Mutants of a minibinder against bacterial 3-oxoacyl-ACP reductase

The target is a bacterial 3-oxoacyl-ACP reductase.

Target sequence: MDIVINNGGGPPPGPIAGADLEIIEKQFRPIVISQLEIANAFLPGMRERGWGRILIISSSGVIQPIPGLGISNTLRSSLLGWAKTLATEVASDGVTVNAIIPGRIHTDRVNSIDANAAKNQGVTVEEIVERSHATIPAGRYGSVAEFSKVAAFLVSDCASYITGGSVRVDGGYIRSI

Starting binder sequence: MKLRKIELESKEGPISLIVNDLSEDEIIASIIKLLLGGSDEADVKVYEDYVNIQGKIVPIEVI

All structures and outcomes here reflect a prediction model's view of the interface, and none is a laboratory result.

With L to K at binder position 34, predicted affinity stays about where it was. In the first helix, lysine lies against target S148, K149 and A152 just as leucine does, suggesting that its long aliphatic stem can stand in for a hydrophobic side chain. The starting design remains the current lead.

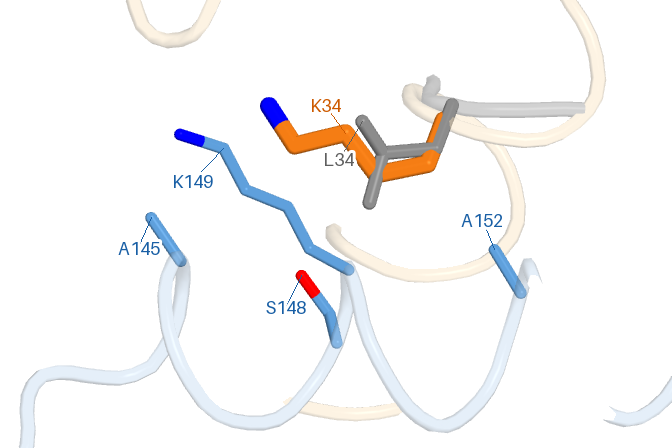
L to K at position 34, with the old side chain gray, the new one orange, and target A145, S148, K149 and A152 blue. The close-ups each come from a single predicted structure, whose polar contacts are dashed; the text goes by what most predictions agree on, which may be fewer bonds.

Within the binder, L to Q at position 34 together with I to L at position 63 increases predicted affinity. Q34 keeps the contacts with target S148, K149 and A152, and L63, in the last strand, still meets target F42. These unchanged partners do not explain the gain, and neither mutation can be credited alone. Both are carried forward.

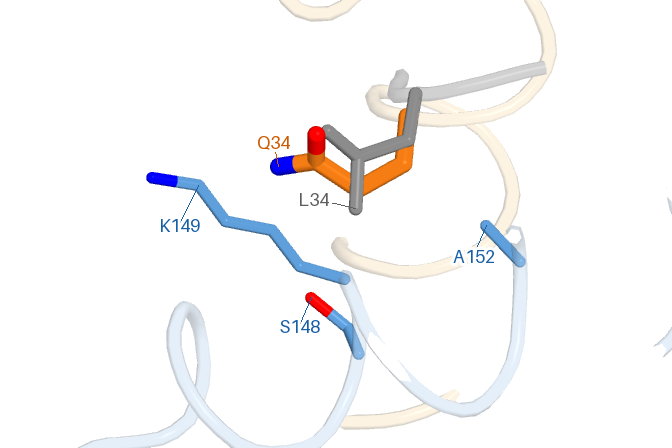
L to Q at position 34, beside target S148, K149 and A152.

For I to K at position 15 with S to K at position 30, the model expects binding to fall sharply, and it cannot place the binder reliably. In the current lead, I15 in the second strand rests on target M1 and I3, while S30 in the first helix hydrogen-bonds to target S148. A long, charged side chain could disturb either site, and the pair is dropped.

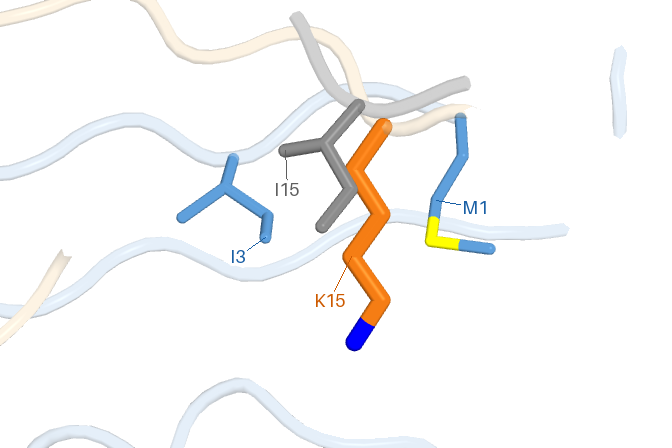
I to K at position 15, beside target M1 and I3.

Following E to N at position 7, the complex is predicted to be about equally stable. Neither residue at this first-strand position makes lasting contact with the target, so the charge probably matters little. The current lead is unchanged.

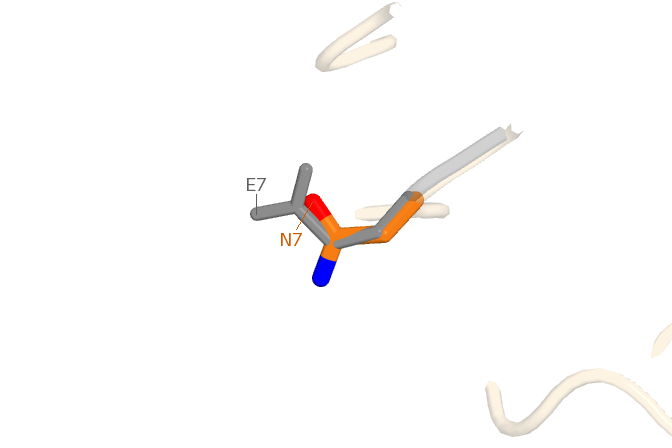
E to N at position 7, with no target residue close enough to show.

With Q to H at position 34, computed affinity holds about level. Histidine keeps target K149 but gives up S148 and A152, while binder D40 gains a salt bridge to target K149. The changes may offset each other, and Q34 stays.

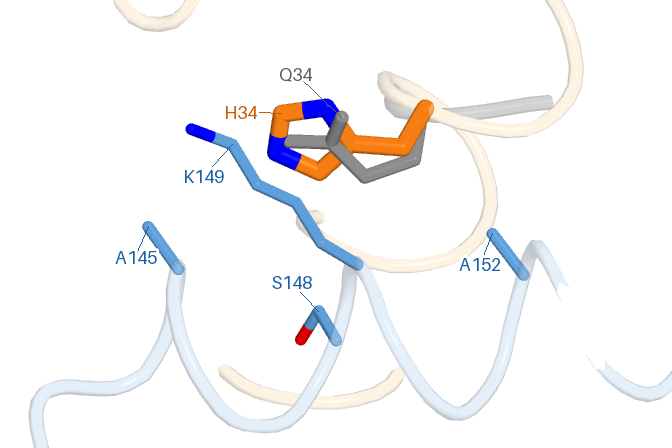
Q to H at position 34, near target A145, S148, K149 and A152.

Within the binder's second strand, V to I at position 19 does not appreciably alter predicted affinity. Both side chains only graze target I5, so the extra carbon finds no new partner. V19 is retained.

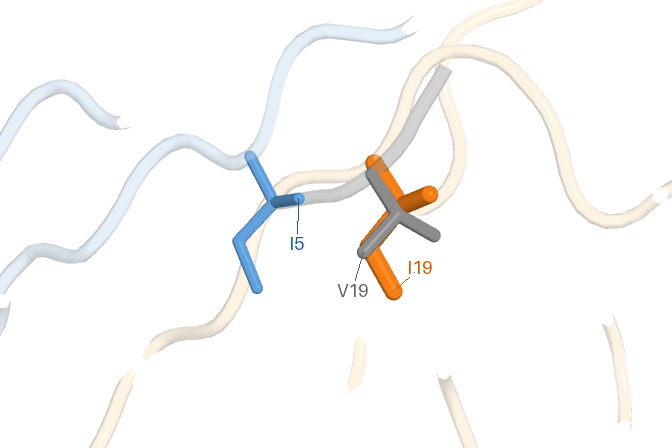
V to I at position 19, near target I5.

For S to V at position 23, the model expects binding to rise. The loop serine has no steady partner, whereas valine nestles against target N6 and I57. Nearby, binder N20 gains a backbone hydrogen bond to target I5, and the backbone of binder L22 gains one to target N7. A small hydrophobic anchor seems to settle the loop and extend the pairing between binder and target strands. This mutant becomes the current lead.

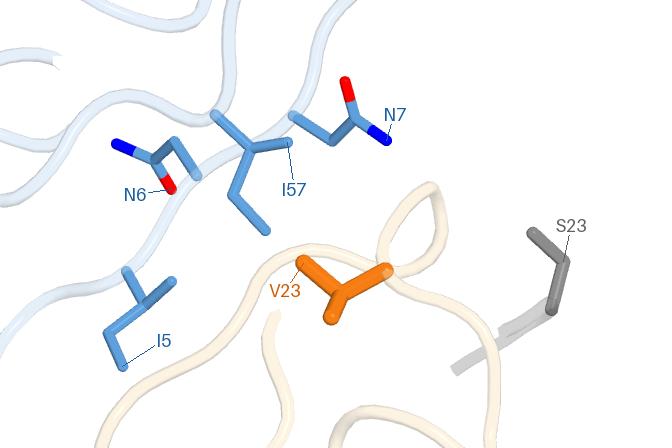
S to V at position 23, with the old binder overlaid on the new pose, near target I5, N6, N7 and I57.

Following P to R at position 14, the modelled complex is far less stable. The backbone hydrogen bond to target M1 survives, although binder L35 loses touch with target I3. The contacts hardly explain so large a drop; proline's rigid ring may help shape the entry to the second strand. P14 stays.

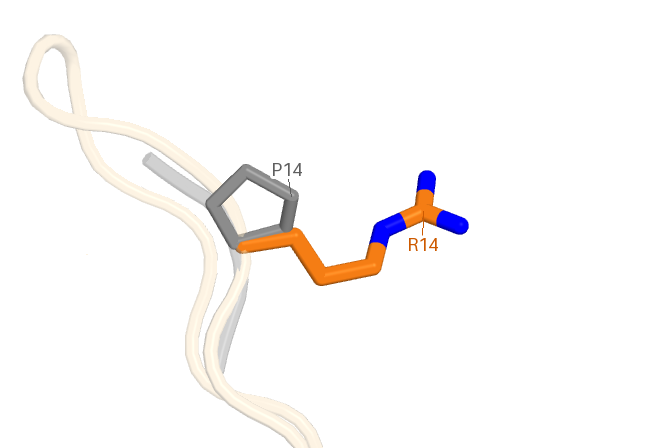
P to R at position 14, with no target residue close enough to show.

With M to G at position 1 and S to T at position 16, predicted affinity is about the same. Glycine forfeits the binder's N-terminal contact with target S34. Threonine, which suits strands, preserves the backbone bonds to target M1 and I3 and the contact with D2. Neither mutation is adopted.

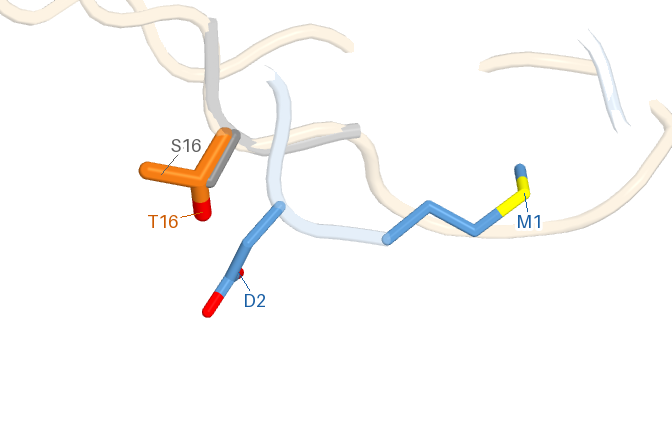
S to T at position 16, beside target M1 and D2.

Within the binder, N to D at position 20 plus L to M at position 22 leaves computed affinity essentially unaltered. D20 keeps its bonds to target I5 and N7 and adds one to the G8 backbone. M22 reaches target G9 but lacks the bond to N7, and binder V23 loses target N6. Gains and losses may balance, and the current lead stands.

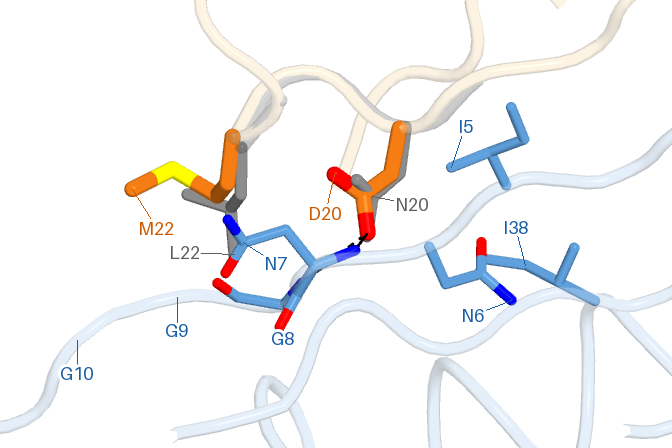
N to D at position 20 and L to M at position 22, near target I5 through G10 and I38.

For L to E at position 22, the model expects binding to hold. Glutamate maintains the backbone bond to target N7 and the packing against N7 and G8, and also touches G9. This loop position appears not to need a hydrophobic side chain, though L22 is kept.

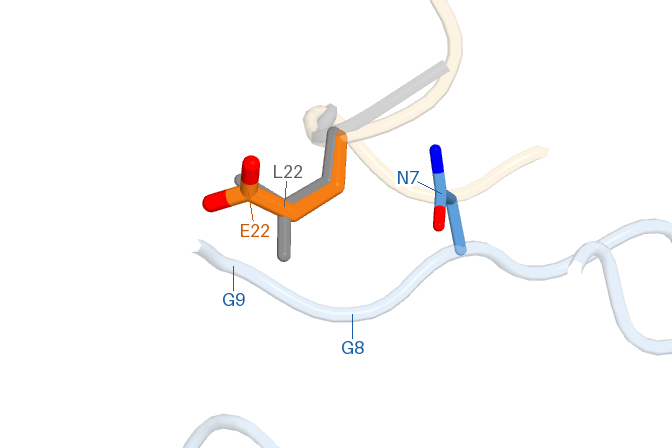
L to E at position 22, beside target N7, G8 and G9.

Following E to M at position 24, the complex is predicted to be less stable. Glutamate lies against the positively charged target R109, whereas methionine moves to target N7. The backbone bonds from binder N20 and L22 to target I5 and N7 disappear. An acidic residue may help orient this loop, and E24 remains.

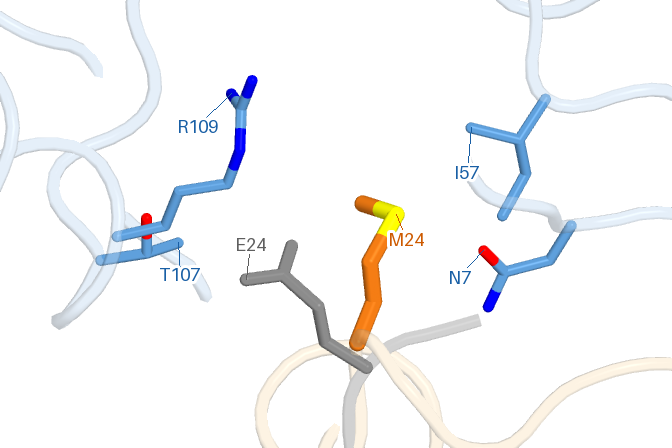
E to M at position 24, near target N7, I57, T107 and R109.

With N to V at position 20, predicted affinity falls steeply. Valine still pairs with the backbone of target I5 and adds contact with I38, but its side chain cannot hydrogen-bond to the N7 backbone. Binder V23 also loses target N6, among other shifts. This end of the strand apparently needs a polar group, consistent with the tolerated aspartate mutant. N20 is retained.

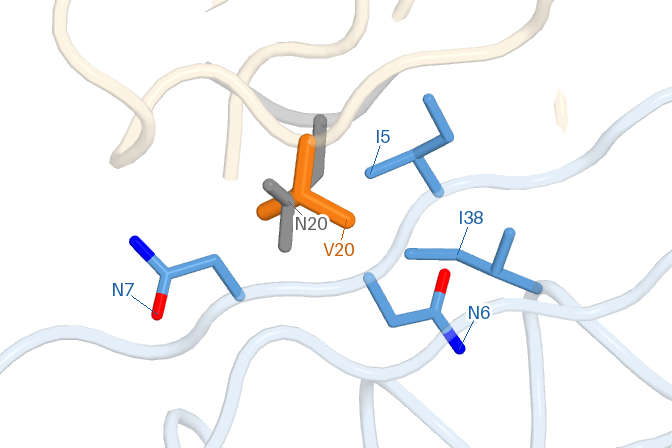
N to V at position 20, beside target I5, N6, N7 and I38.

Within the binder's first helix, I to N at position 31 greatly decreases modelled affinity. Isoleucine sits among target I5, S148 and A151, while asparagine merely brushes I57. Binder N20, V23 and E24 lose contacts too. A polar amide probably suits this largely hydrophobic site poorly and unsettles the neighboring loop. The mutation is discarded.

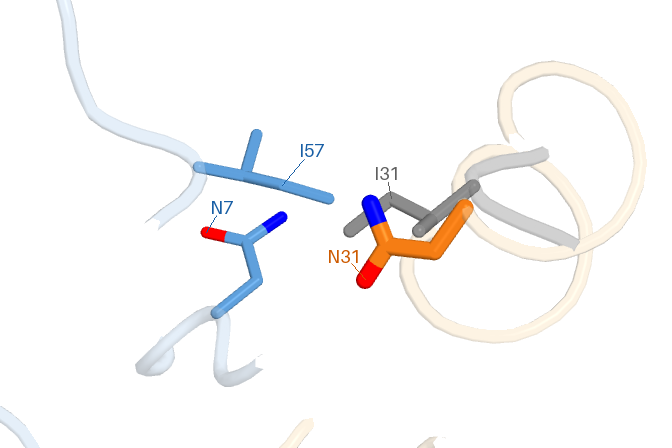
I to N at position 31, with the old binder overlaid on the new pose, near target N7 and I57.

For G to L at position 38, the model expects stronger binding. Neither residue engages the target consistently, so contacts offer no explanation. Replacing a flexible glycine might steady this binder loop. The mutant becomes the current lead.

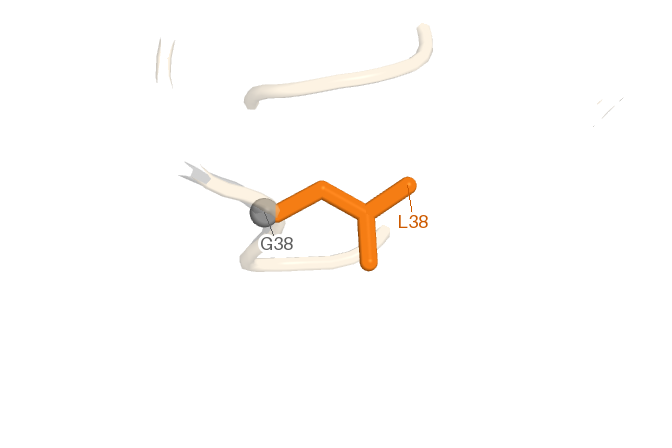
G to L at position 38, with no target residue close enough to show.

Following I to K at position 15 and I to F at position 18, the predicted complex is about as stable as before. K15 still covers target M1 and I3, reaches W51 and forms a salt bridge with D157. F18 keeps the strand pairing and the contacts with target V4 and F42, adding D2. However, binder P14 loses its bond to target M1, and binder L35 leaves target I3. Because K15 is tolerated here, K30 is the likelier cause of the double-lysine mutant's decline, although it is not tested alone. The current lead is unchanged.

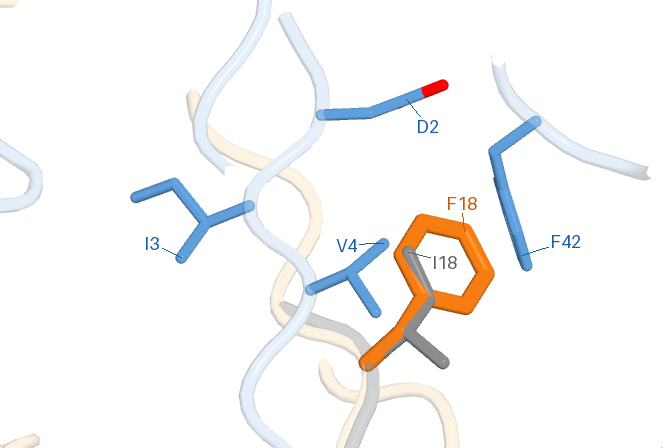
I to F at position 18, beside target D2, I3, V4 and F42.

With V to H at position 23, computed affinity falls. In the current lead, valine fits against target I5, N6 and I57. Histidine finds no steady partner, and the backbone bonds from binder N20 and L22 are lost. As with serine, a polar residue seems unable to anchor the loop, so V23 stays.

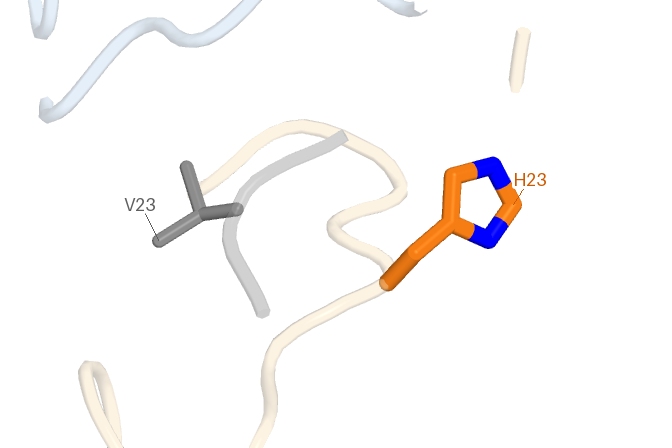
V to H at position 23, with the old binder overlaid on the new pose and no target residue close enough to show.

Within the same loop, E to D at position 24 makes little difference to predicted affinity. Glutamate rests on target T107 and R109, which the shorter aspartate only skims. Set beside the methionine mutant, this suggests that charge matters more here than close packing. E24 is kept.

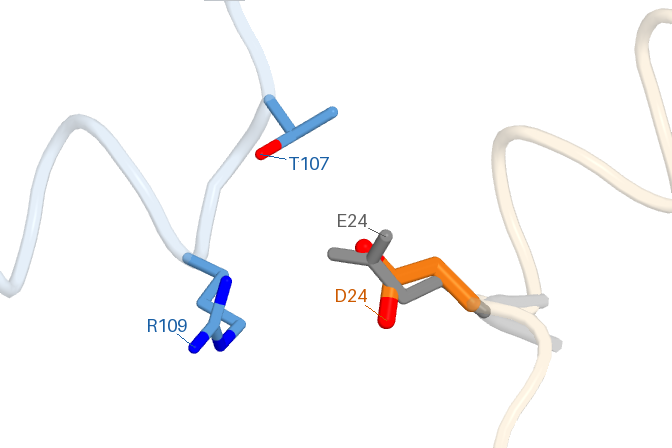
E to D at position 24, near target T107 and R109.

The best design overall carries S to V at position 23, L to Q at position 34, G to L at position 38 and I to L at position 63. It is predicted to bind far better than the starting design, with a confidently modelled interface.

Final binder sequence: MKLRKIELESKEGPISLIVNDLVEDEIIASIIKQLLGLSDEADVKVYEDYVNIQGKIVPIEVL

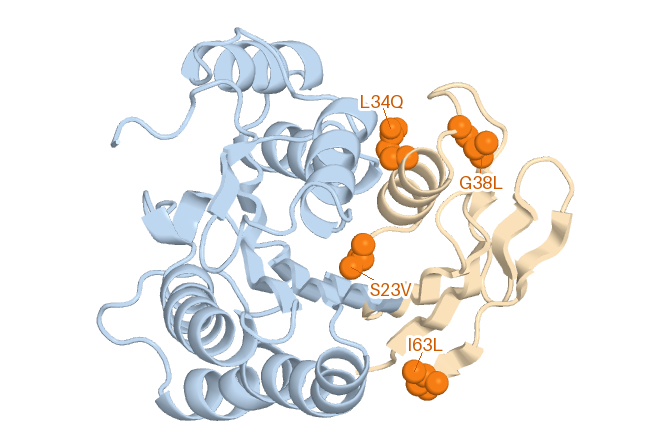
The whole final complex, with the target pale blue, the binder pale orange and side chains that differ from the start as orange spheres.

Against this target, the predictions favor a binder strand whose positions 14, 16, 18 and 20 pair with the backbone of target M1, I3 and I5. Hydrophobic binder residues I15, L17 and I18 cover that target strand, while binder L3, I18 and L63 meet target F42. The model prefers proline at position 14, a short hydrogen-bonding side chain at 20, a compact hydrophobic one at 23 against target I57, and an acidic one at 24 near target R109. In the helix, it favors hydrophobic bulk at 31 and probably a small polar residue at 30, facing target S148. Leucine is preferred to glycine at 38 despite making no steady contact, and positions 7, 22 and 34 accept some variety. The predictions argue against arginine at 14, valine at 20, polar residues at 23 or 31, methionine at 24 and, less certainly, lysine at 30.